# Mutations in a minibinder for a bacterial metal-sulfur cluster assembly factor

Target, a bacterial metal-sulfur cluster assembly factor: MDERVLDALREVIDPETGLDIVSMGLVYGAEVDGDGVRVRLTMTSAACPMGDEIVEEAEAVLARVFHDRARVDVELVWDPPWTPERMTDEARAFFGWEGE

Starting minibinder: SLAELVEMTILVFRALRAAAALARSGSDADRREYESRMRDVLRVFRSLSARTKRRVIAMLERRRDHFGPGIEEVLRQLRAAQ

Structure prediction before any mutation:
């Protein structure tokens, strides 16, 4: 995944946990391709009502950071389903999880 | 498990959002929503092992700044349900 796209996405907060979407492992794809930025996001549950707001926030952040790109495309995806194992070590430490 | 800590966090945030809405409106509908969200928190908490209950409380206490001042009432109810 593109690191500059990921760094920008760290500004986007998952309202269900209060942690950023990158630390939560909610970013499934982050690419710069020619004139476009393409991102695939998921949520901790398909039943989460905040999906549209998170997409809009991600679009706004990426449009600002990548203002020189012709397209920003952010898509919600549900496959594979999210699991807590996708969280970073920083997010796991937030929950007080030291590992097995 | 980590999954249980994450689930508890989500349920607590939902209860805190409902508490904030109730504080603004004072309406019966918002009160019912808050009570429902707290019932969900307590139901899942009661199902946890004693070790996981302690981990949940420790996490919430350590992260008070993250959750805000509304967390104190949640903690009070969780401690009473241990």
């Amino acid at each position: 995944m593109d690191e500059r796209v990921l760094d920008a996405l760290r500004e986007v907060i998952d309202p269900e946990t209060g942690l950023d979407i990158v630390s939560m492992g909610l970013v499934y794809g982050a690419e710069v391709d020619g004139d476009g930025v393409r991102v695939r996001l998921t949520m901790t549950s398909a039943a989460c009502p905040m999906g549209d707001e998170i997409v809009e926030e991600a679009e706004a952040v990426l449009a600002r950071v990548f203002h020189d790109r012709a397209r920003v495309d952010v898509e919600l995806v549900w496959d594979p389903p999210w699991t807590p194992e996708r969280m970073t070590d920083e997010a796991r430490a937030f929950f007080g999880w030291e590992g097995e | 498990s980590l999954a249980e800590l994450v689930e508890m966090t989500i349920l607590v945030f939902r209860a805190l959002r409902a508490a904030a809405a109730l504080a603004r409106s004072g309406s019966d509908a918002d009160r019912r929503e808050y009570e429902s969200r707290m019932r969900d928190v307590l139901r899942v908490f009661r199902s946890l092992s004693a070790r996981t209950k302690r981990r949940v409380i420790a996490m919430l206490e350590r992260r008070r700044d993250h959750f805000g001042p509304g967390i104190e009432e949640v903690l009070r109810q969780l401690r009473a349900a241990q």

All structures and outcomes below were computed, and none was measured in an experiment.

## Arg62Phe and His66Trp

Phenylalanine in place of the binder's Arg62, with tryptophan in place of His66, was predicted to weaken binding greatly. In the starting design, which served as the template, these third-helix residues hydrogen-bonded to the target's backbone at Phe94 and Thr17, respectively. The mutant could not be docked reliably, so lost hydrogen bonds and added bulk were only plausible causes.

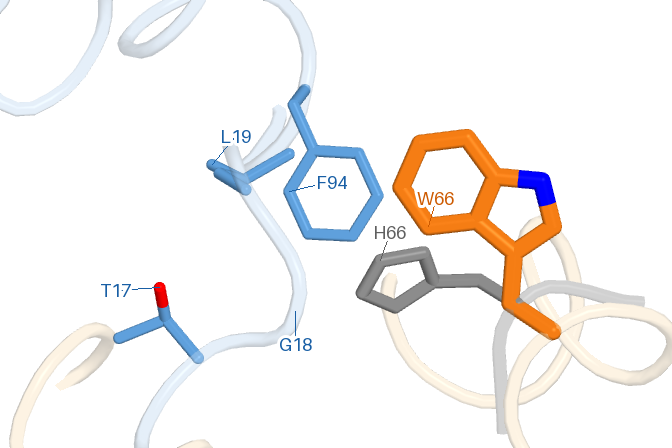
His66Trp, laid onto the template's pose near target Thr17, Gly18, Leu19 and Phe94, with the old side chain gray, the new one orange and target residues blue. Throughout, dashed lines are the polar contacts of just the one model drawn; the text follows the consensus of the predictions, so the two can differ.

## Leu2Ile and Arg17Lys

Isoleucine in place of Leu2 and lysine in place of Arg17, both in the first helix, left predicted binding essentially unchanged. Ile2 stayed against the target's Pro84, Met87 and Trp97, exchanging Arg92 for Phe95. Lys17 kept the hydrogen bond to the target's Pro15 backbone but lost the salt bridge to Glu16. These conservative changes seemed tolerated, and the template was retained.

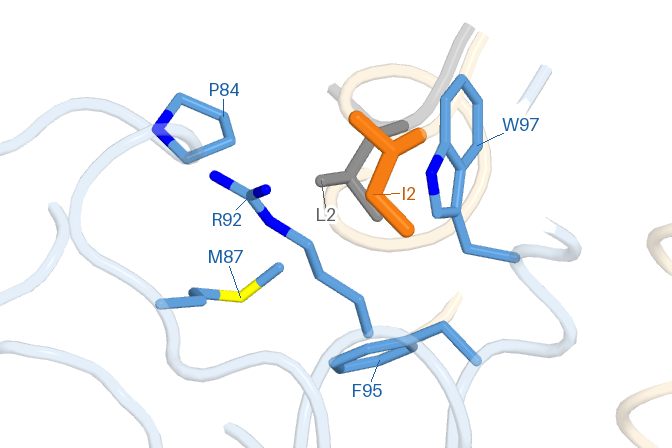
Leu2Ile beside target Pro84, Met87, Arg92, Phe95 and Trp97.

## Ser1Thr, Leu2Phe, Val6Ala and Arg17Ala

With threonine in place of Ser1, phenylalanine in place of Leu2, and alanine in place of both Val6 and Arg17, the mutant was expected to be a weaker binder. Leu2 and Val6 had shared a nonpolar patch around the target's Met87, and enlarging one while shrinking the other may have spoiled the fit. No dependable pose emerged to test this idea.

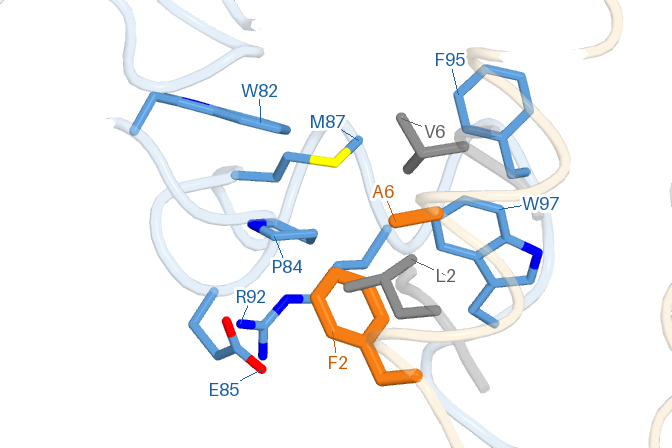
Leu2Phe and Val6Ala near target Pro84, Met87, Phe95 and Trp97.

## Leu5Ile and Arg63Asn

Isoleucine in place of Leu5, together with asparagine in place of Arg63, was computed to be favorable, and this mutant became the template. Ile5 still lay against the target's Phe95, while Asn63 preserved both the packing and the backbone hydrogen bond at Phe94. Elsewhere, the binder's Met59 gained contact with Phe94, and its Arg51 and Arg55 formed salt bridges with the target's Glu100. The third helix may have settled into a better position, though neither mutation could be credited alone.

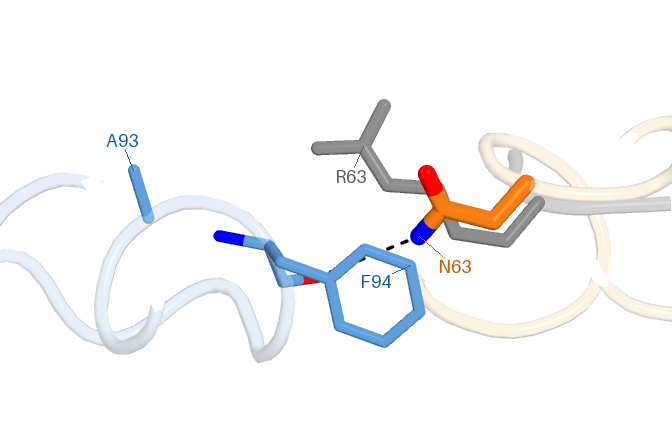
Arg63Asn next to target Ala93 and Phe94.

## Arg14Glu

Glutamate in place of Arg14 was computed to be roughly neutral. A salt bridge with the target's Glu16 gave way to neighboring negative charges, and the binder's His66 lost contact with the target's Leu19. The bridge apparently contributed little, as is common for ion pairs that compete with water. The template kept Arg14.

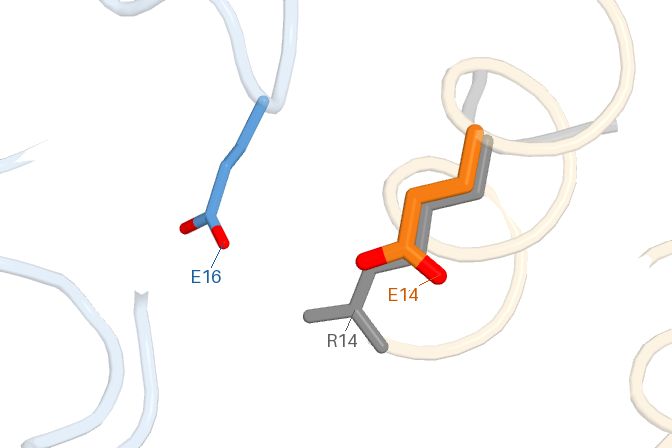
Arg14Glu opposite target Glu16.

## Phe13Arg

Arginine in place of Phe13 was predicted to strengthen binding and was carried forward. The phenyl ring had rested on the target's Glu16, Thr17 and Gly18. Arginine still lay along Thr17 and Gly18 and added a hydrogen bond to the Pro15 backbone. The binder's Ile10 also reached Thr17, although its His66 lost contact with Leu19. This polar target loop probably suited a side chain that could both pack and donate a hydrogen bond.

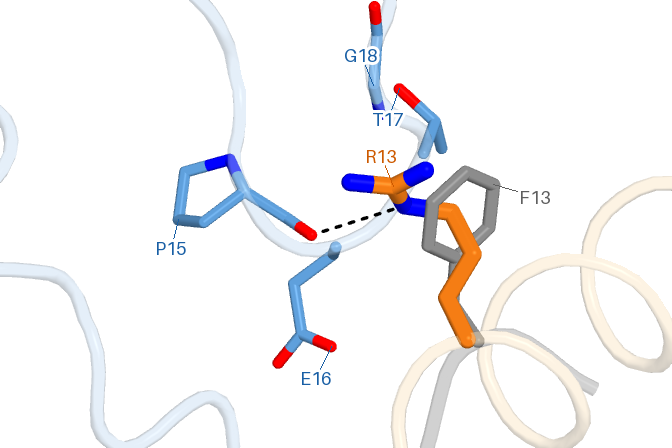
Phe13Arg against target Pro15, Glu16, Thr17 and Gly18.

## Arg17Ala and Arg55Glu

Predicted binding hardly moved with alanine in place of Arg17 and glutamate in place of Arg55. Alanine gave up the bonds to the target's Pro15 and Glu16. Arg55, in the third helix, had no stable partner in this template, and Glu55 sat near the like-charged target Glu98. Arg17 seemed dispensable, perhaps because Arg13 now also engaged Pro15. Neither mutation was kept.

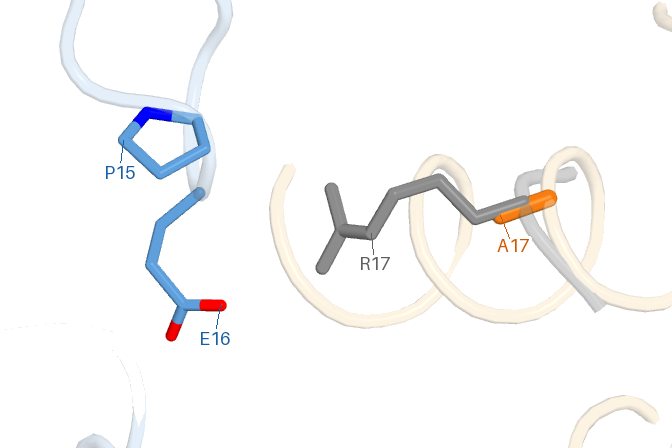
Arg17Ala near target Pro15 and Glu16.

## Leu2Phe

On its own, phenylalanine in place of Leu2 was computed to be unfavorable. The ring kept leucine's contacts with the target's Pro84, Met87, Phe95 and Trp97 and added Arg92, while the binder's Arg51 gained a salt bridge with the target's Glu98. The contacts did not explain the decline. Possibly a rigid, flat ring fitted this site less well than a branched aliphatic chain.

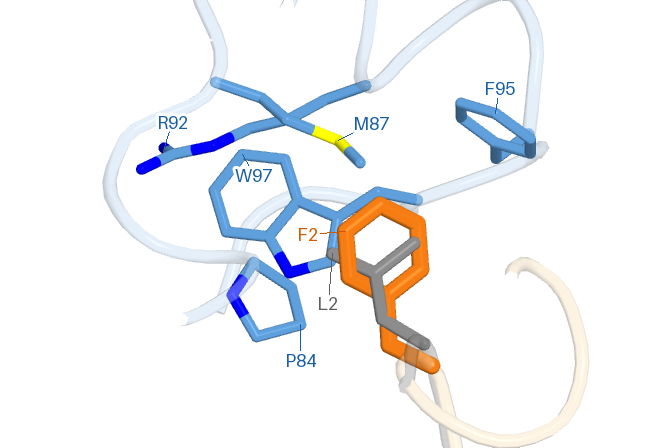
Leu2Phe among target Pro84, Met87, Arg92, Phe95 and Trp97.

## Arg14Tyr and Met59Glu

Tyrosine in place of Arg14, combined with glutamate in place of Met59, gave a mutant expected to be a much weaker binder. Its position on the target was uncertain. Arg14 had already proved replaceable by glutamate, whereas Met59 had covered the target's Phe94 and Phe95. A charge against those rings was the likelier cause, although the tyrosine could not be excluded.

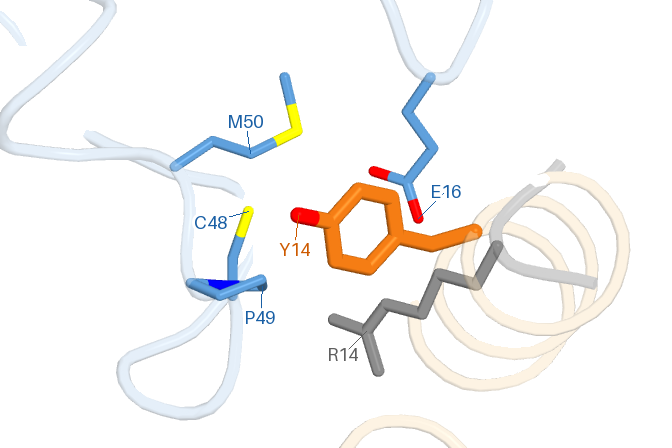
Arg14Tyr near target Glu16, Cys48, Pro49 and Met50.

## Ala3Ile, Ile5Val, Ile10Val and Met59Gln

Isoleucine in place of Ala3, valine in place of both Ile5 and Ile10, and glutamine in place of Met59 were together predicted to weaken binding. Ile3 gained packing on the target's Pro84, but Val10 lost the target's Thr17 and the binder's Val6 lost Met87. Val5 still touched the target's Phe95, and Gln59 both Phe94 and Phe95. A smaller and a more polar side chain may have covered these rings less effectively.

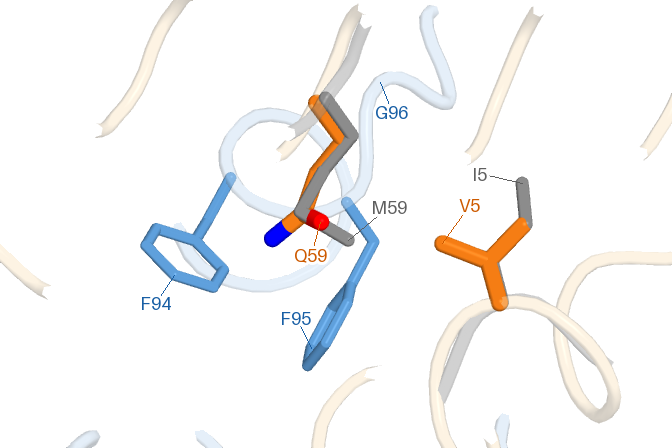
Met59Gln and Ile5Val beside target Phe94, Phe95 and Gly96.

## Leu2Phe and Ile5Leu

Phenylalanine in place of Leu2, now paired with leucine in place of Ile5, was computed to be strongly unfavorable. Phe2 made the same contacts as before, but Leu5 only grazed the target's Phe95, and the binder's Met59 lost Phe94. The decline exceeded that for Phe2 alone on the same template, suggesting that isoleucine's shape suited position 5 better than its isomer's did.

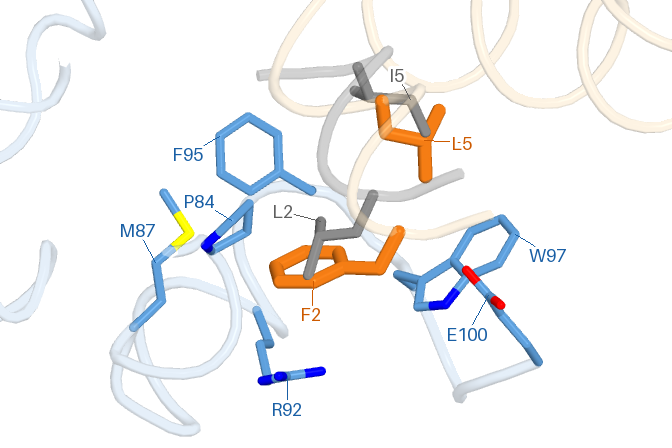
Leu2Phe and Ile5Leu near target Pro84, Met87, Phe95 and Trp97.

## Ala3Leu, Ser47Thr, Arg51Glu and Arg62Lys

A mutant with leucine in place of Ala3, threonine in place of Ser47, glutamate in place of Arg51 and lysine in place of Arg62 was expected to be a stronger binder. It became the template. Leu3 packed against the target's Pro84, which alanine had scarcely reached, and Lys62 hydrogen-bonded to the backbone of the target's Ala93 instead of Phe94. Thr47, in the second helix, and Glu51, in the third, made no lasting target contact. Positions 3 and 62 were thus the likelier contributors, though neither was tested alone.

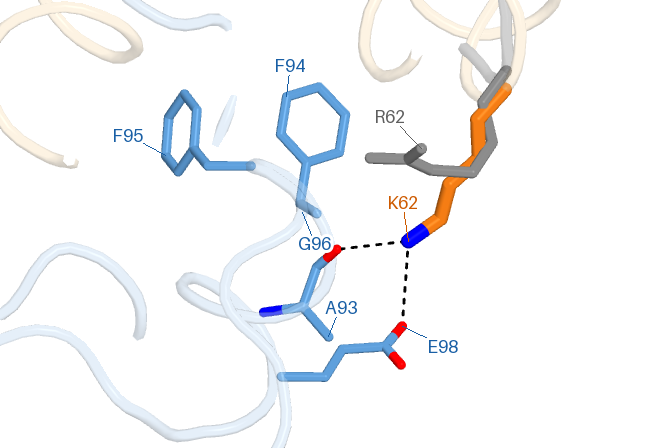
Arg62Lys beside target Ala93, Phe94, Phe95 and Gly96.

## Arg55Phe

Binding was predicted to weaken with phenylalanine in place of Arg55. In this template the arginine lay against the target's Trp97, whereas the phenyl ring merely brushed Gly96. Losing that packing may have mattered, but the earlier tolerance of glutamate, when Arg55 had no stable partner, suggested that this role depended on the template.

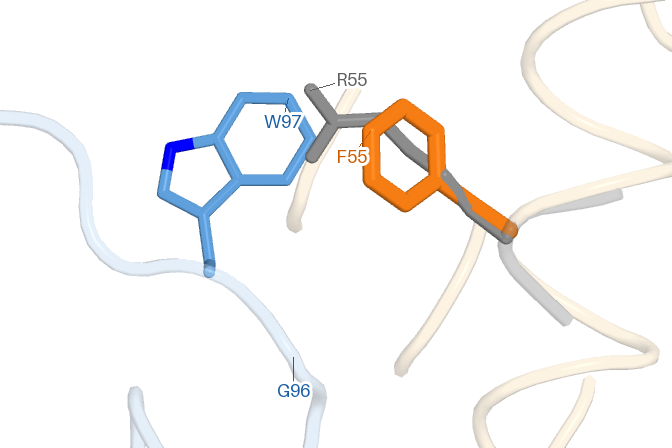
Arg55Phe near target Gly96 and Trp97.

## Leu3Tyr, Arg17Ile, Asn63Lys and Phe67Trp

Tyrosine in place of Leu3, isoleucine in place of Arg17, lysine in place of Asn63 and tryptophan in place of Phe67 were computed to be highly unfavorable together. Tyr3 and Trp67 kept their packing on the target's Pro84 and Phe94, respectively, while Ile17 lost its hold on the target. The third helix lost backbone hydrogen bonds from Lys62, position 63 and His66, along with Met59's contact with Phe94. This broad loosening probably contributed, but could not be assigned to one mutation.

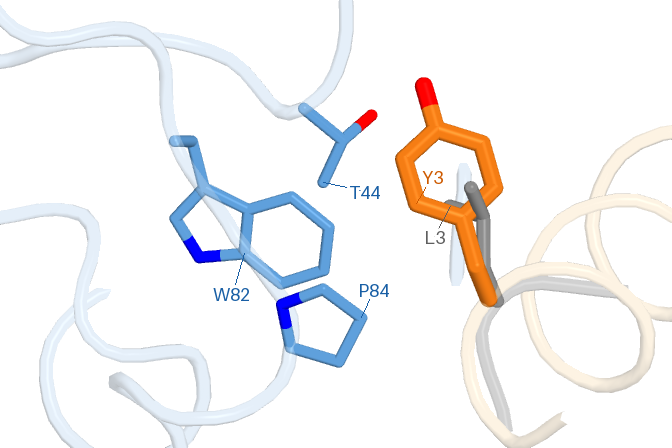
Leu3Tyr near target Thr44, Trp82 and Pro84.

## Leu2Ser and His66Thr

Serine in place of Leu2, with threonine in place of His66, was predicted to weaken binding sharply. Ser2 retained only Trp97 from leucine's nonpolar site on the target. Thr66 lost histidine's hydrogen bond to the target's Thr17 and its packing on Gly18, and hardly reached Phe94. Other contacts shifted, with the binder's Arg13 moving its hydrogen bond from Pro15 to Thr17. Both replacements were probably too short for their sites.

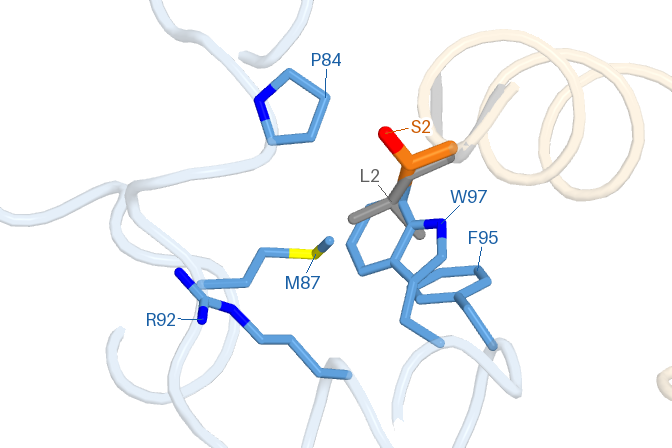
Leu2Ser facing target Pro84, Met87, Phe95 and Trp97.

## Ile5Trp and Thr9Gln

The mutant with tryptophan in place of Ile5 and glutamine in place of Thr9 was expected to be a far weaker binder. Both original residues had packed on the target's Phe95 from successive helical turns, and Ile5 also touched Trp97. Larger side chains may have crowded this surface, but no trustworthy complex was obtained.

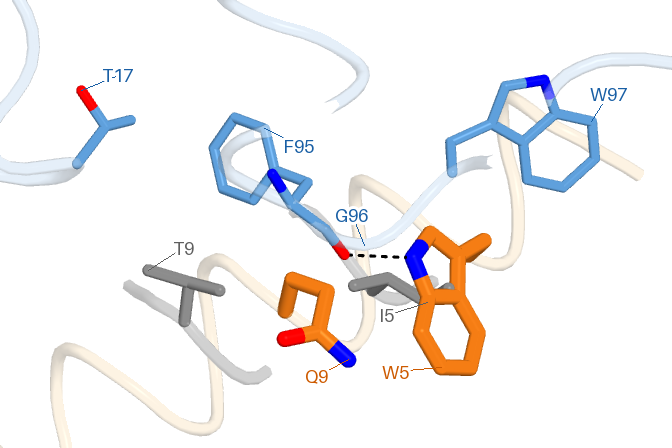
Ile5Trp and Thr9Gln near target Thr17, Phe95, Gly96 and Trp97.

## Ile10Val

Valine in place of Ile10 had no clear effect on predicted binding and was not adopted. The shorter side chain kept the target's Glu16 and lost Thr17. That contact seemed to matter little, which suggested that the earlier decline in a mutant containing Val10 came from its other mutations.

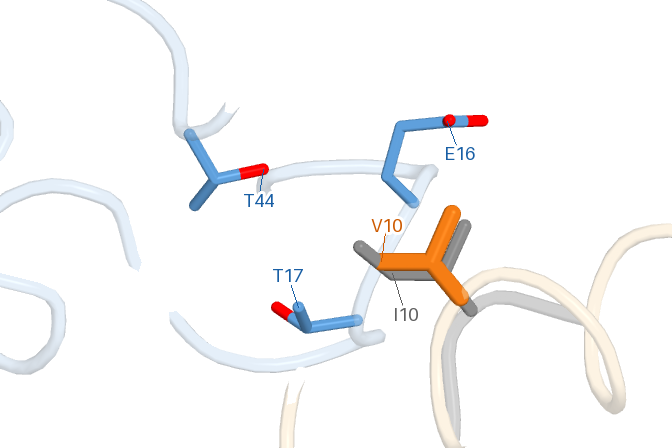
Ile10Val beside target Glu16, Thr17 and Thr44.

## Ile5Gln and Leu60Phe

Glutamine in place of Ile5 and phenylalanine in place of Leu60 were computed to be very unfavorable as a pair. Gln5 still touched the target's Phe95 and hydrogen-bonded to its backbone, but lost Trp97. The binder's Thr9 gained the target's Thr17, while Met59 lost Phe94. Position 60 made no persistent target contact with either side chain. A polar amide may have suited the aromatic patch poorly, or Phe60 may have disturbed the binder's own packing.

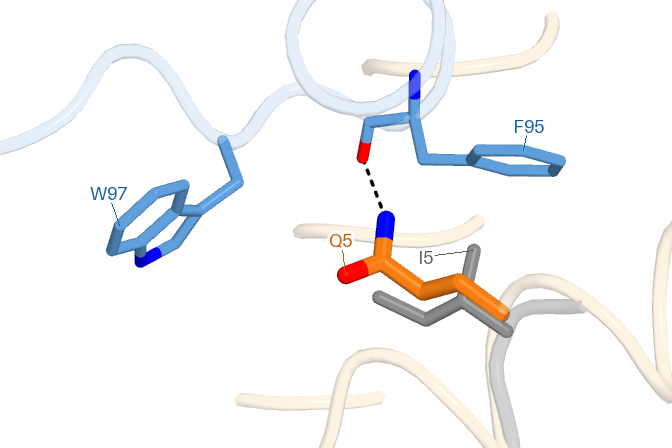
Ile5Gln against target Phe95 and Trp97.

## Arg17Glu and Asn63Lys

With glutamate in place of Arg17 and lysine in place of Asn63, the mutant was expected to be a weaker binder. Glu17 lost the bonds to the target's Pro15 and Glu16, and the binder's Arg13 left Gly18. Lys63 still packed on the target's Phe94, but its backbone hydrogen bond there vanished, as did that from Lys62 to Ala93. Since alanine had been tolerated at position 17, Lys63 was the likelier cause, though repulsion between the binder's Glu17 and the target's Glu16 remained possible.

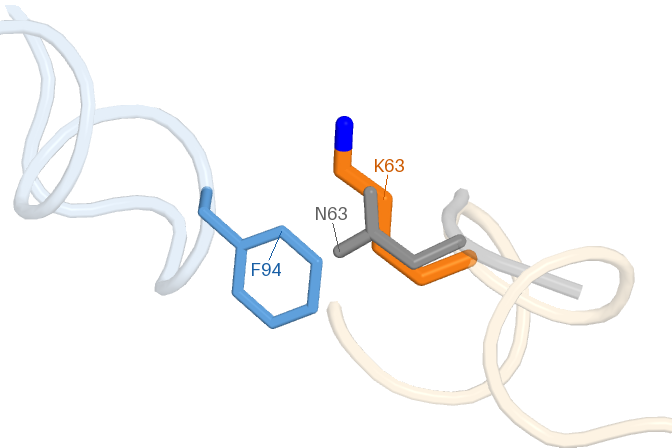
Asn63Lys next to target Phe94.

## The resulting design

The best design carried Leu3, Ile5, Arg13, Thr47, Glu51, Lys62 and Asn63. It was expected to be a much stronger binder than the starting design, and its interface was predicted with confidence.

Final sequence: SLLEIVEMTILVRRALRAAAALARSGSDADRREYESRMRDVLRVFRTLSAETKRRVIAMLEKNRDHFGPGIEEVLRQLRAAQ

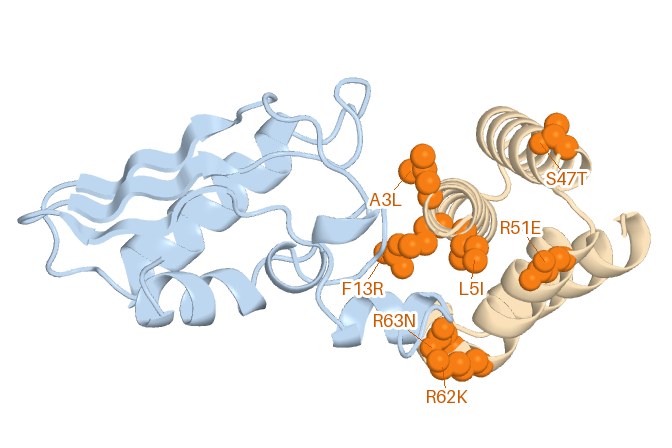
The final complex, with the target pale blue, the binder pale orange and side chains that differ from the start as orange spheres.

## What the predictions favored

The target's nonpolar surface at Pro84, Met87, Phe94, Phe95 and Trp97 favored medium-sized aliphatic side chains on the binder: leucine or isoleucine at position 2, isoleucine at 5 and methionine at 59. Leu3, Val6, Thr9, Phe67 and the long chain of Arg55 completed this packing.

Around that surface, the predictions favored hydrogen-bond donors that reached the target's backbone: Arg13 to Pro15, Lys62 to Ala93, Asn63 to Phe94 and His66 to Thr17. Only Arg13 was isolated as an improvement by a single mutation. The salt bridges from the binder's Arg14 and Arg17 to the target's Glu16 each appeared dispensable, and position 10 accepted valine.

The clearest mutations to avoid were phenylalanine at binder positions 2 and 55. Combined mutants also argued against serine at 2, bulky or polar replacements at 5, polar or charged residues at 59, lysine at 63 and replacement of His66. Throughout, predicted binding seemed to depend more on fit and backbone hydrogen bonding than on added bulk or salt bridges.